# Design review: a minibinder for an Actinomycetospora CBS domain protein

Target, a CBS domain protein from Actinomycetospora (possibly a single domain of it): MGAMATTRSTPHEPSLRLHPSRPVRVVTEQATVADALRVMRVAGVRHLPVVAEDRCVGLLVDRDLIAAAVDGVTGPVGRLARRPVPTVEAGASSPQVARAVLAGGLEATLVTEDGVVVGIVTATDALAALAHADDPQD

Starting minibinder, 85 residues: MRKISIEKIVRTIERYNLEISAIVYSRRYIRLLLSLRDENGRILTSEWVFVAQDESEEEIEKKVLEEARELVEELEEEEEEEEEE

Backbone model:
């Protein structure tokens, strides 16, 4: 008679960490398609929040900008921004963040704290967190 | 809610033709909108910089200056590439 006390090495569910020191490149509504694509290339990102004054009013995605460029559309990028932009509260669980990234269809979600945008999490960020689940010190 | 004095940071970044065009506070964070403008006042690029409310003003200044330098260096590199054509 063995007790089926299975000692599982339960891996810690990876938590997506926001890095408040990680800056986020943004663009104004009046930027051109070419300028937004250049910013994405230089900054190494596939998403750009679109801002009006100090508010985020939409999100640009690289595939939409590429399609616009192929069609000869030059801007302004405000018209190409996806709305609404998915959000999660700071401190949301990893599954909540992952669901927000998936549900919006944008492969990203903004992170908010009391209605203030304090970061962005992309699908790439979520994959990177999973890739480091065996070594949380990284 | 903590308010920061940005006077020193503003003076430091003015030498780069940058401005902090917005400051927004949340419970744990401060969001700075750092904007680089051309000679005509048009915004060339902008960036959200996030700092924790418990960072010292010196730490905030260092982070903002580092990001300011990176933005200006990106612009200078693009100009040099265009001139080499």

The site centred on target residues P23 to V26. In the starting model, binder strand 4 lay along this loop, with binder S46 and W48 making backbone hydrogen bonds to target V26 and V24. Binder W48 also reached a hydrophobic patch that included target P49, V51, C56 and V117. On one side, binder strand 2 and the following loop faced target E113 and V116. On the other, binder helix 2 passed target R25, R38 and V42.

Every structure and outcome here was computed by modelling the complex and scoring its interface, and none was measured. All edits refer to the binder. Each variant was made from, and compared with, the current lead, initially the starting design.

## 1. E47D/E67M

E47D/E67M was a far poorer predicted binder and was dropped. Binder E47 had formed a salt bridge with target R25, and both glutamates had rested against target P23. The shorter aspartate may not have reached the arginine, but the variant had no reliable placement from which to judge.

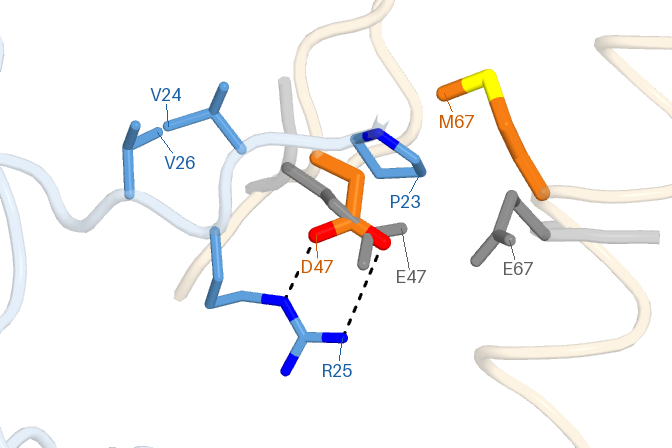
E47D/E67M beside target P23 to V26, with old side chains gray, new ones orange and target residues blue. Dashes in these pictures mark polar contacts in a single prediction; a bond that most other predictions lack is treated as absent in the text.

## 2. S46Y/F50M

S46Y/F50M ranked far lower. Binder F50 had covered target P20, V24, V118 and G119, a surface that flexible methionine may fill less well than a ring. Binder S46 had paired with target V26 through its backbone, where tyrosine could have added awkward bulk. The new complex was too uncertain to check either idea.

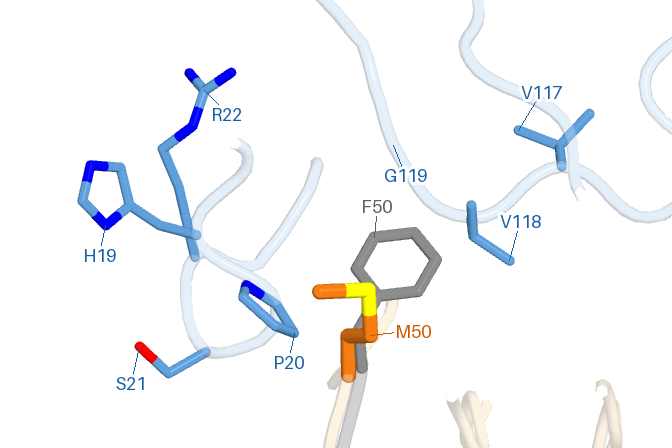
F50M, overlaid on the earlier pose, near target P20, V118 and G119.

## 3. R27S/E47K

R27S/E47K brought a large predicted loss, with no dependable binding mode. Binder R27 and E47 had made salt bridges to target E113 and R25, respectively. Serine removed the first charge and lysine reversed the second, so a poorer charge match was a plausible cause.

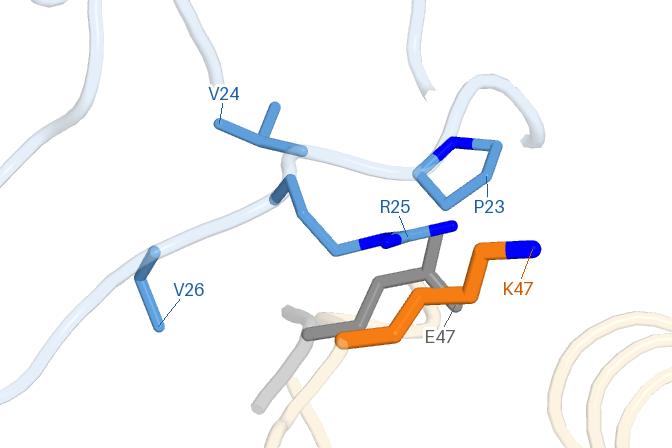
E47K, overlaid on the earlier pose, beside target P23 and R25.

## 4. S26Y/W48L

With S26Y/W48L, the modelled interaction got stronger, and this variant became the current lead. On binder strand 2, Y26 gave up serine's hydrogen bond to target E113 but lay across target E113, V116 and now V118. Binder L48 kept the backbone bond and touched target V24 and V26, releasing the rest of tryptophan's patch.

Binder L33 picked up target V51, and binder R27 reached target D114, while the binder's R27–R28 loop lost some polar links to target E113. Tyrosine's broader coverage may explain the result, although neither edit was tested alone.

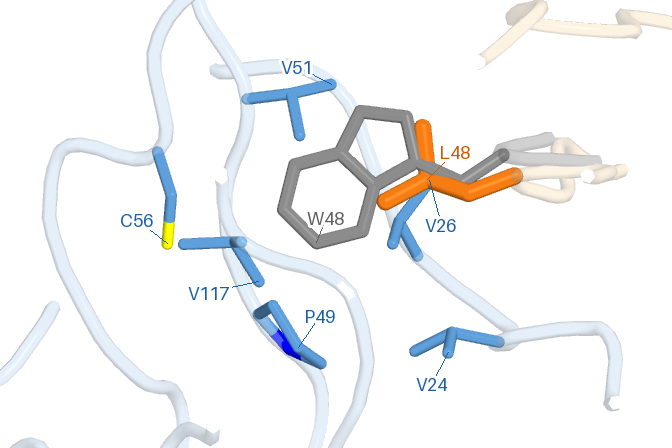
W48L among target V24, V26, P49, V51, C56 and V117.

## 5. Y26R/E47V

Y26R/E47V was far inferior by the score. Binder R26 retained target V116 but lost E113 and V118, and binder R27 no longer rested against target E113 and D114. Binder V47 still touched target P23 but lost the salt bridge to R25. Losses in either region could have contributed.

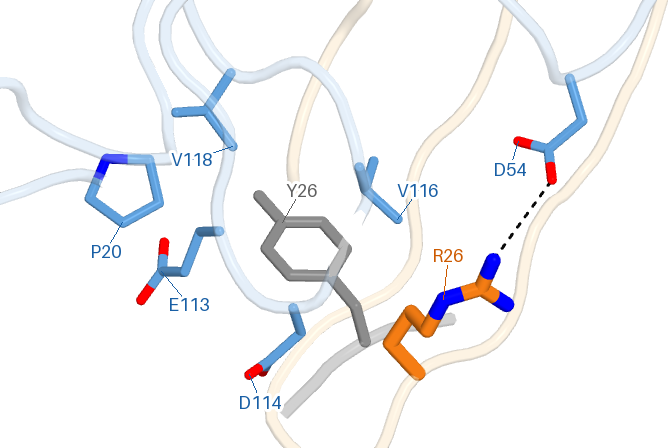
Y26R near target E113, D114, V116 and V118.

## 6. F50L/L75Y

F50L/L75Y made the modelled interaction much weaker, and the binder could not be placed reliably. Binder F50 had contacted target P20, R22, V24 and V118, whereas L75 on binder helix 2 had only grazed target R38. Losing the well-engaged ring was one possible cause, and extra bulk on the helix was another.

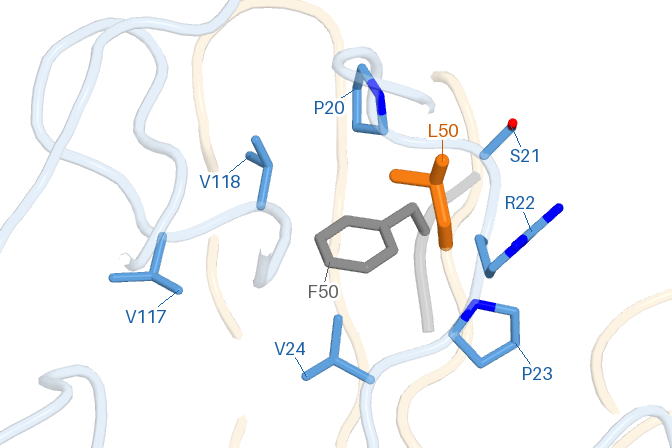
F50L, overlaid on the earlier pose, near target P20, R22, V24 and V118.

## 7. L48Y/E67L

L48Y/E67L ranked about level with the current lead and was not adopted. Binder Y48 preserved the backbone bond and extended to target V51 and V117. Binder L67 settled against target P23, which the glutamate had only brushed. The added contacts did not explain why the ranking stayed flat.

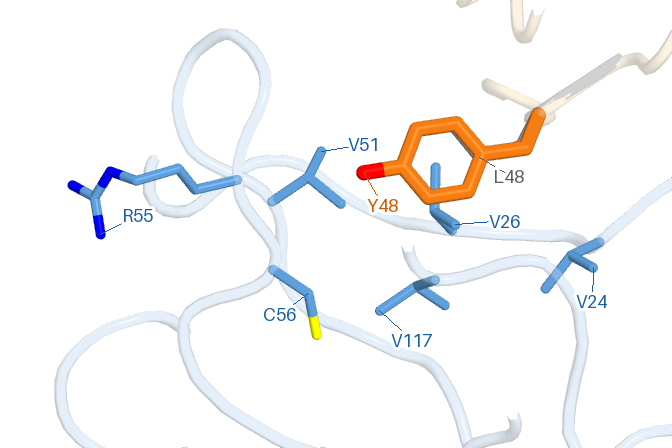
L48Y among target V24, V26, V51 and V117.

## 8. F50V/L75F

F50V/L75F gave a large predicted loss and an uncertain complex. Valine is probably too short to span target P20, V24 and V118 as binder F50 had. The new ring at binder position 75, near target R38, may also have played a part.

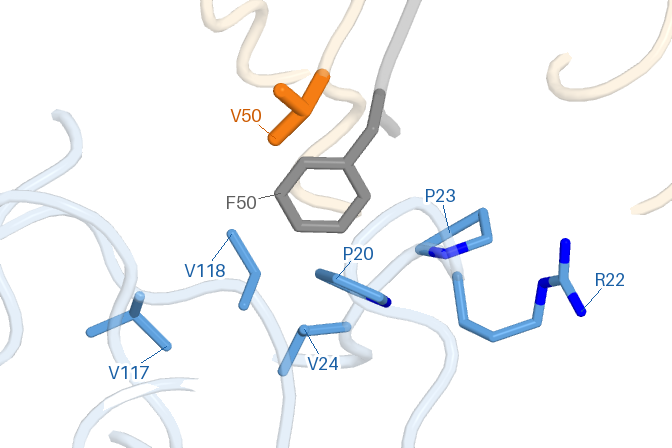
F50V near target P20, R22, V24 and V118.

## 9. Y26R/L75F

Y26R/L75F was a poorer predicted binder. Binder F75 spread over target R38, V39 and V42, and binder R28 regained a salt bridge with target E113. However, binder R26 again held only target V116, while binder R27 lost its bridge to target D114. The new helix contacts apparently could not offset the losses around strand 2.

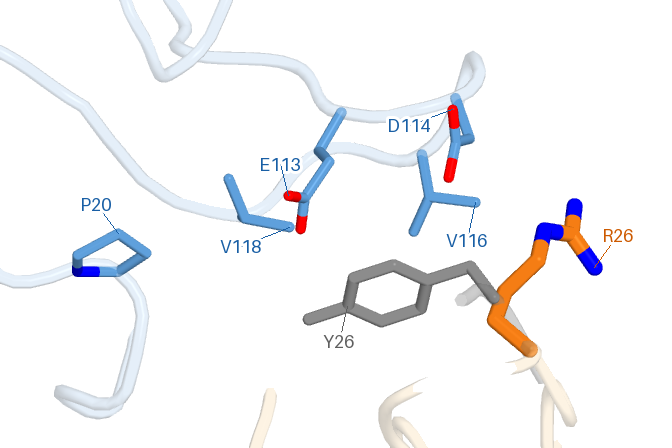
Y26R beside target E113, D114, V116 and V118.

## 10. V24T/L48W

V24T/L48W ranked lower. Binder W48 recovered target V51 and V117, both new residues formed hydrogen bonds to target D54, and binder R31 added a salt bridge to it. Meanwhile, binder L33 left target V51, and binder L44 lost its backbone hydrogen bond to target R38. The new polar bonds may not have repaid the cost of removing water from the aspartate.

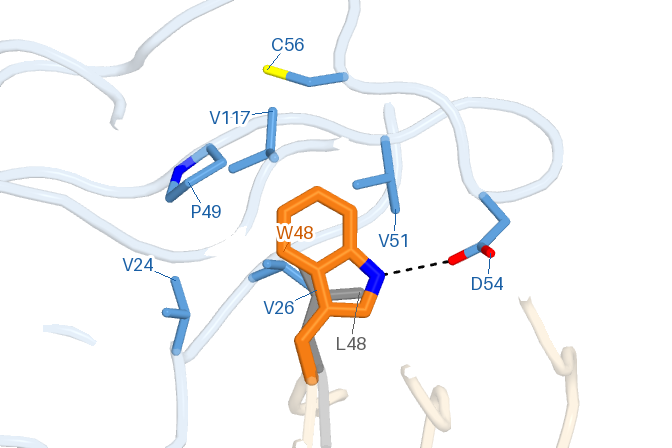
L48W near target V24, V26, V51, D54 and V117.

## 11. L48W/K63R

With L48W/K63R, the modelled interaction got far weaker, and no trustworthy arrangement emerged. K63 on binder helix 2 had only skimmed target S21, and arginine preserved its charge. Tryptophan had fitted at binder position 48 in earlier models, so the contacts did not explain this result.

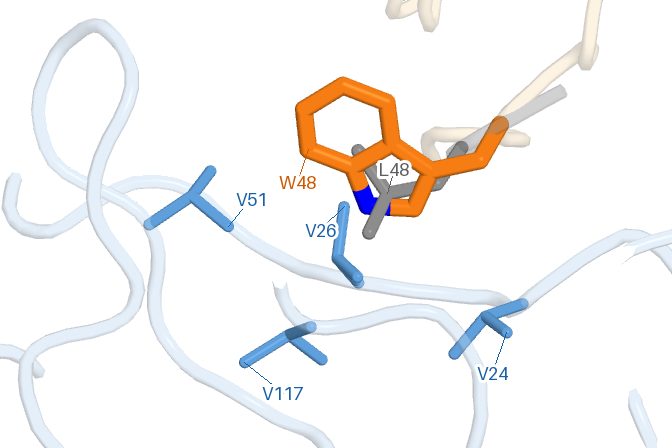
L48W, overlaid on the earlier pose, among target V24, V26, V51 and V117.

## 12. L44Y/E74D

L44Y/E74D was markedly inferior by the score, and its position on the target was unresolved. Binder L44 had made a backbone hydrogen bond to target R38, while binder E74 had bridged to target R25 and touched V42. Shortening the acid may have broken that bridge, or tyrosine may have disturbed strand 4.

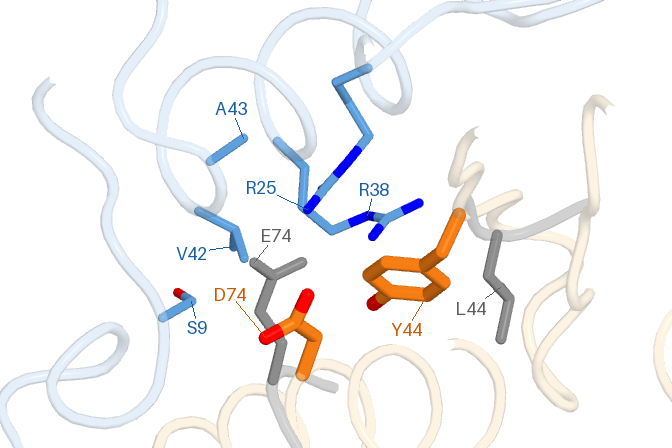
L44Y/E74D, overlaid on the earlier pose, near target R25, R38 and V42.

## 13. Y26H/R42H

Y26H/R42H produced a large predicted loss. Binder H26 touched only target V116, as arginine had, and binder R27 again lost its packing against target E113 and D114. In a binder loop, R42 had formed a salt bridge with target D35, despite lying near the like-charged target R38. Its histidine replacement made no lasting contact, so both edits had removed interactions.

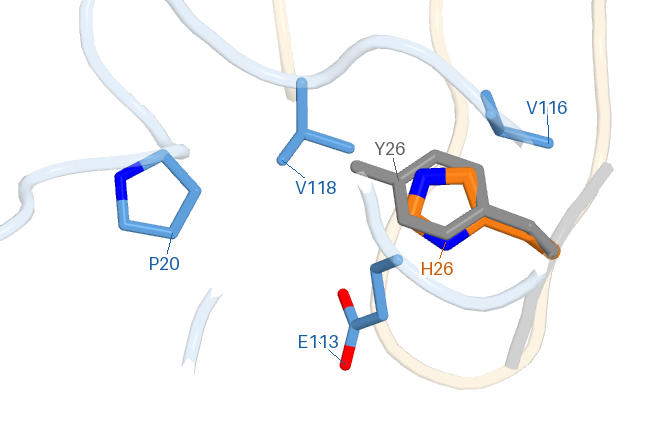
Y26H beside target P20, E113, V116 and V118.

## 14. L48A/E74Y

L48A/E74Y ranked far below the current lead and yielded no reliable complex. Alanine left little side chain to cover target V24 and V26, and tyrosine removed a negative partner for target R25. Either change could have been responsible.

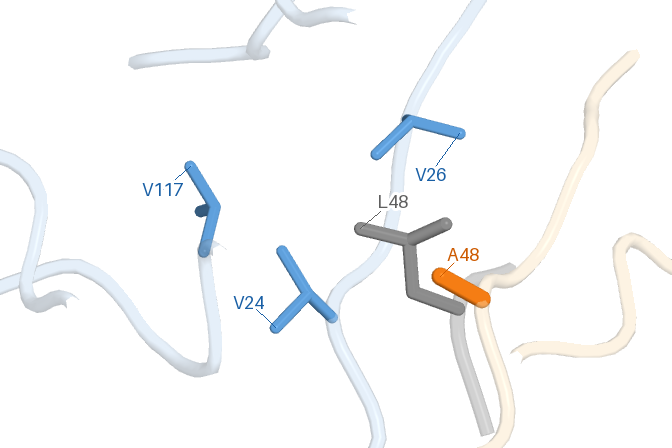
L48A near target V24, V26 and V117.

## 15. S35H/L48W

S35H/L48W was a better predicted binder and became the current lead. Binder W48 kept its backbone bond and again covered target V24, V26, P49, V51, C56 and V117. On binder strand 3, H35 just reached target T28, where serine had made no stable contact. Binder Y26 and Y29 both gained target H19.

Refilling the hydrophobic patch probably helped. However, L48W had also appeared in variants that ranked lower, so its value seemed to depend on the accompanying edit.

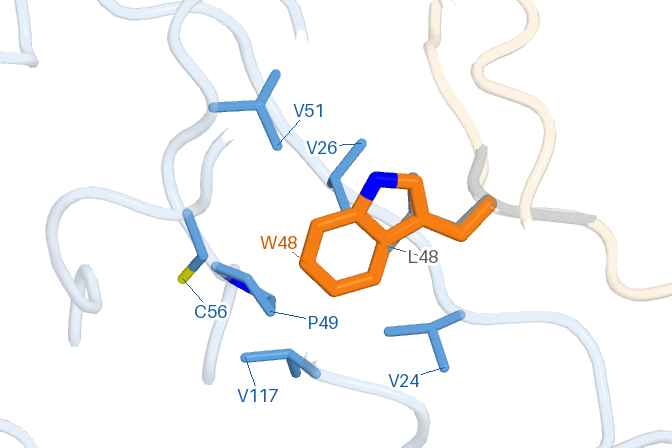
L48W among target V24, V26, P49, V51, C56 and V117.

## 16. E47V/K62E

E47V/K62E made the modelled interaction much weaker and left the binding mode uncertain. K62 on binder helix 2 had no persistent target contact, whereas binder E47 had paired with target R25. Loss of that salt bridge was the likelier cause, in keeping with the earlier edits at position 47.

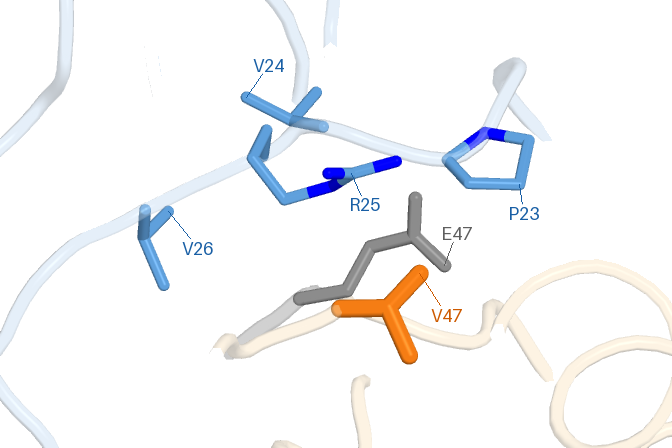
E47V, overlaid on the earlier pose, beside target P23 and R25.

## 17. V24I/F50L

V24I/F50L resulted in a predicted loss. Binder I24 kept valine's contacts with target D54 and V116. Binder L50 touched target P20 and V118 but gave up S21, R22 and V24, and binder Y26 and Y29 lost their packing against target H19. This again suggested that the phenylalanine ring suited the target loop better.

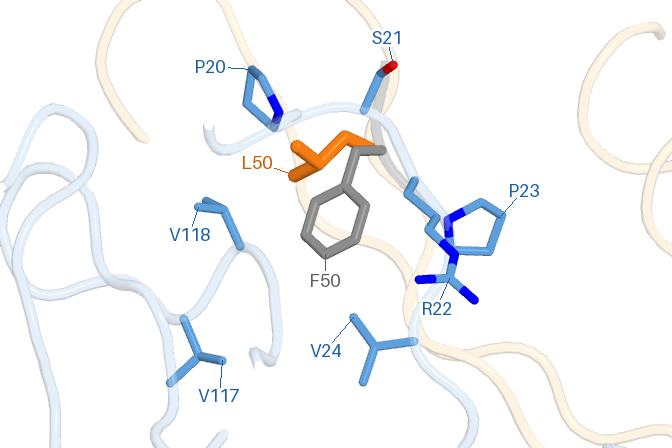
F50L near target P20, S21, R22, V24 and V118.

## 18. E57L/L75F

E57L/L75F was a far poorer predicted binder. Position 57 on binder helix 2 made no steady target contact with either side chain, and binder F75 leaned on target R38. Elsewhere, binder Y26, R31 and L33 lost packing against target H19, V116 and V51, respectively. The binder may have shifted, but the contacts did not account for so large a drop.

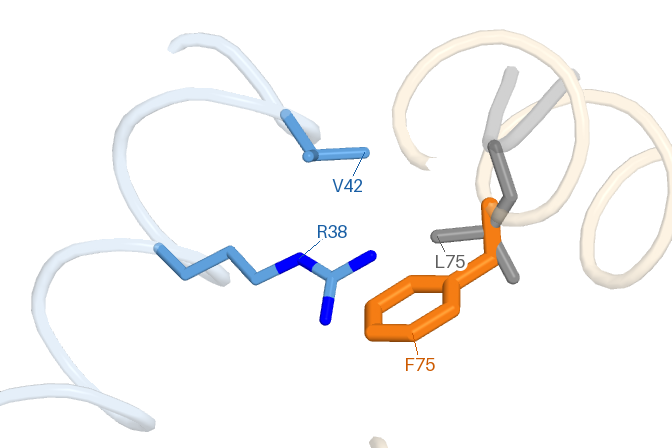
L75F beside target R38 and V42.

## The final design

Variant 15 was the best overall, ranking far higher than the start, with a confidently predicted interface. Its net edits were S26Y/S35H, because position 48 had returned to tryptophan.

Final sequence: MRKISIEKIVRTIERYNLEISAIVYYRRYIRLLLHLRDENGRILTSEWVFVAQDESEEEIEKKVLEEARELVEELEEEEEEEEEE

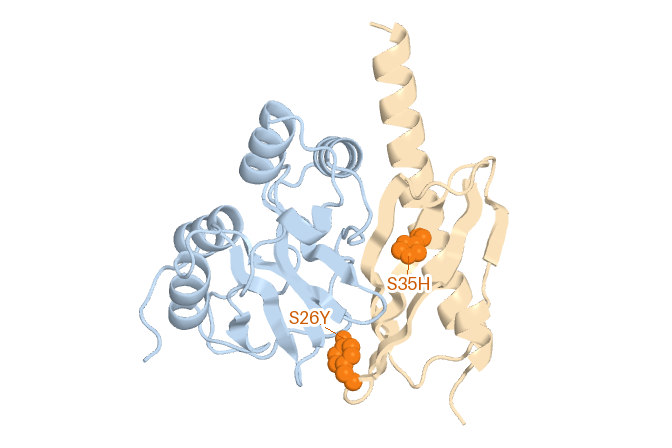
The final complex, with the target pale blue, the binder pale orange and side chains that differ from the start as orange spheres.

## What this target wants

The predictions favored a binder strand paired with the backbone of target V24 and V26 through binder positions 48 and 46. Along it, they favored glutamate at 47 for target R25, supported by binder E74, and phenylalanine at 50 against target V24 and V118. Position 48 suited a large hydrophobic residue. Tryptophan covered the most target residues, although leucine and tyrosine were also accommodated.

On the flanks, the predictions favored binder Y26 across target E113, V116 and V118, binder R27 beside target E113 and D114, and binder R42 beside target D35. Binder H35 belonged to the best design, but its role remained unclear.

Because edits came in pairs, these preferences are inferences. The predictions argued against shortening or removing the acids at binder positions 47 and 74, replacing F50 with a nonaromatic residue, putting arginine or histidine at 26, or shrinking 48 to alanine. Every variant with an aromatic residue at binder position 75 also ranked lower, even when the ring added contacts.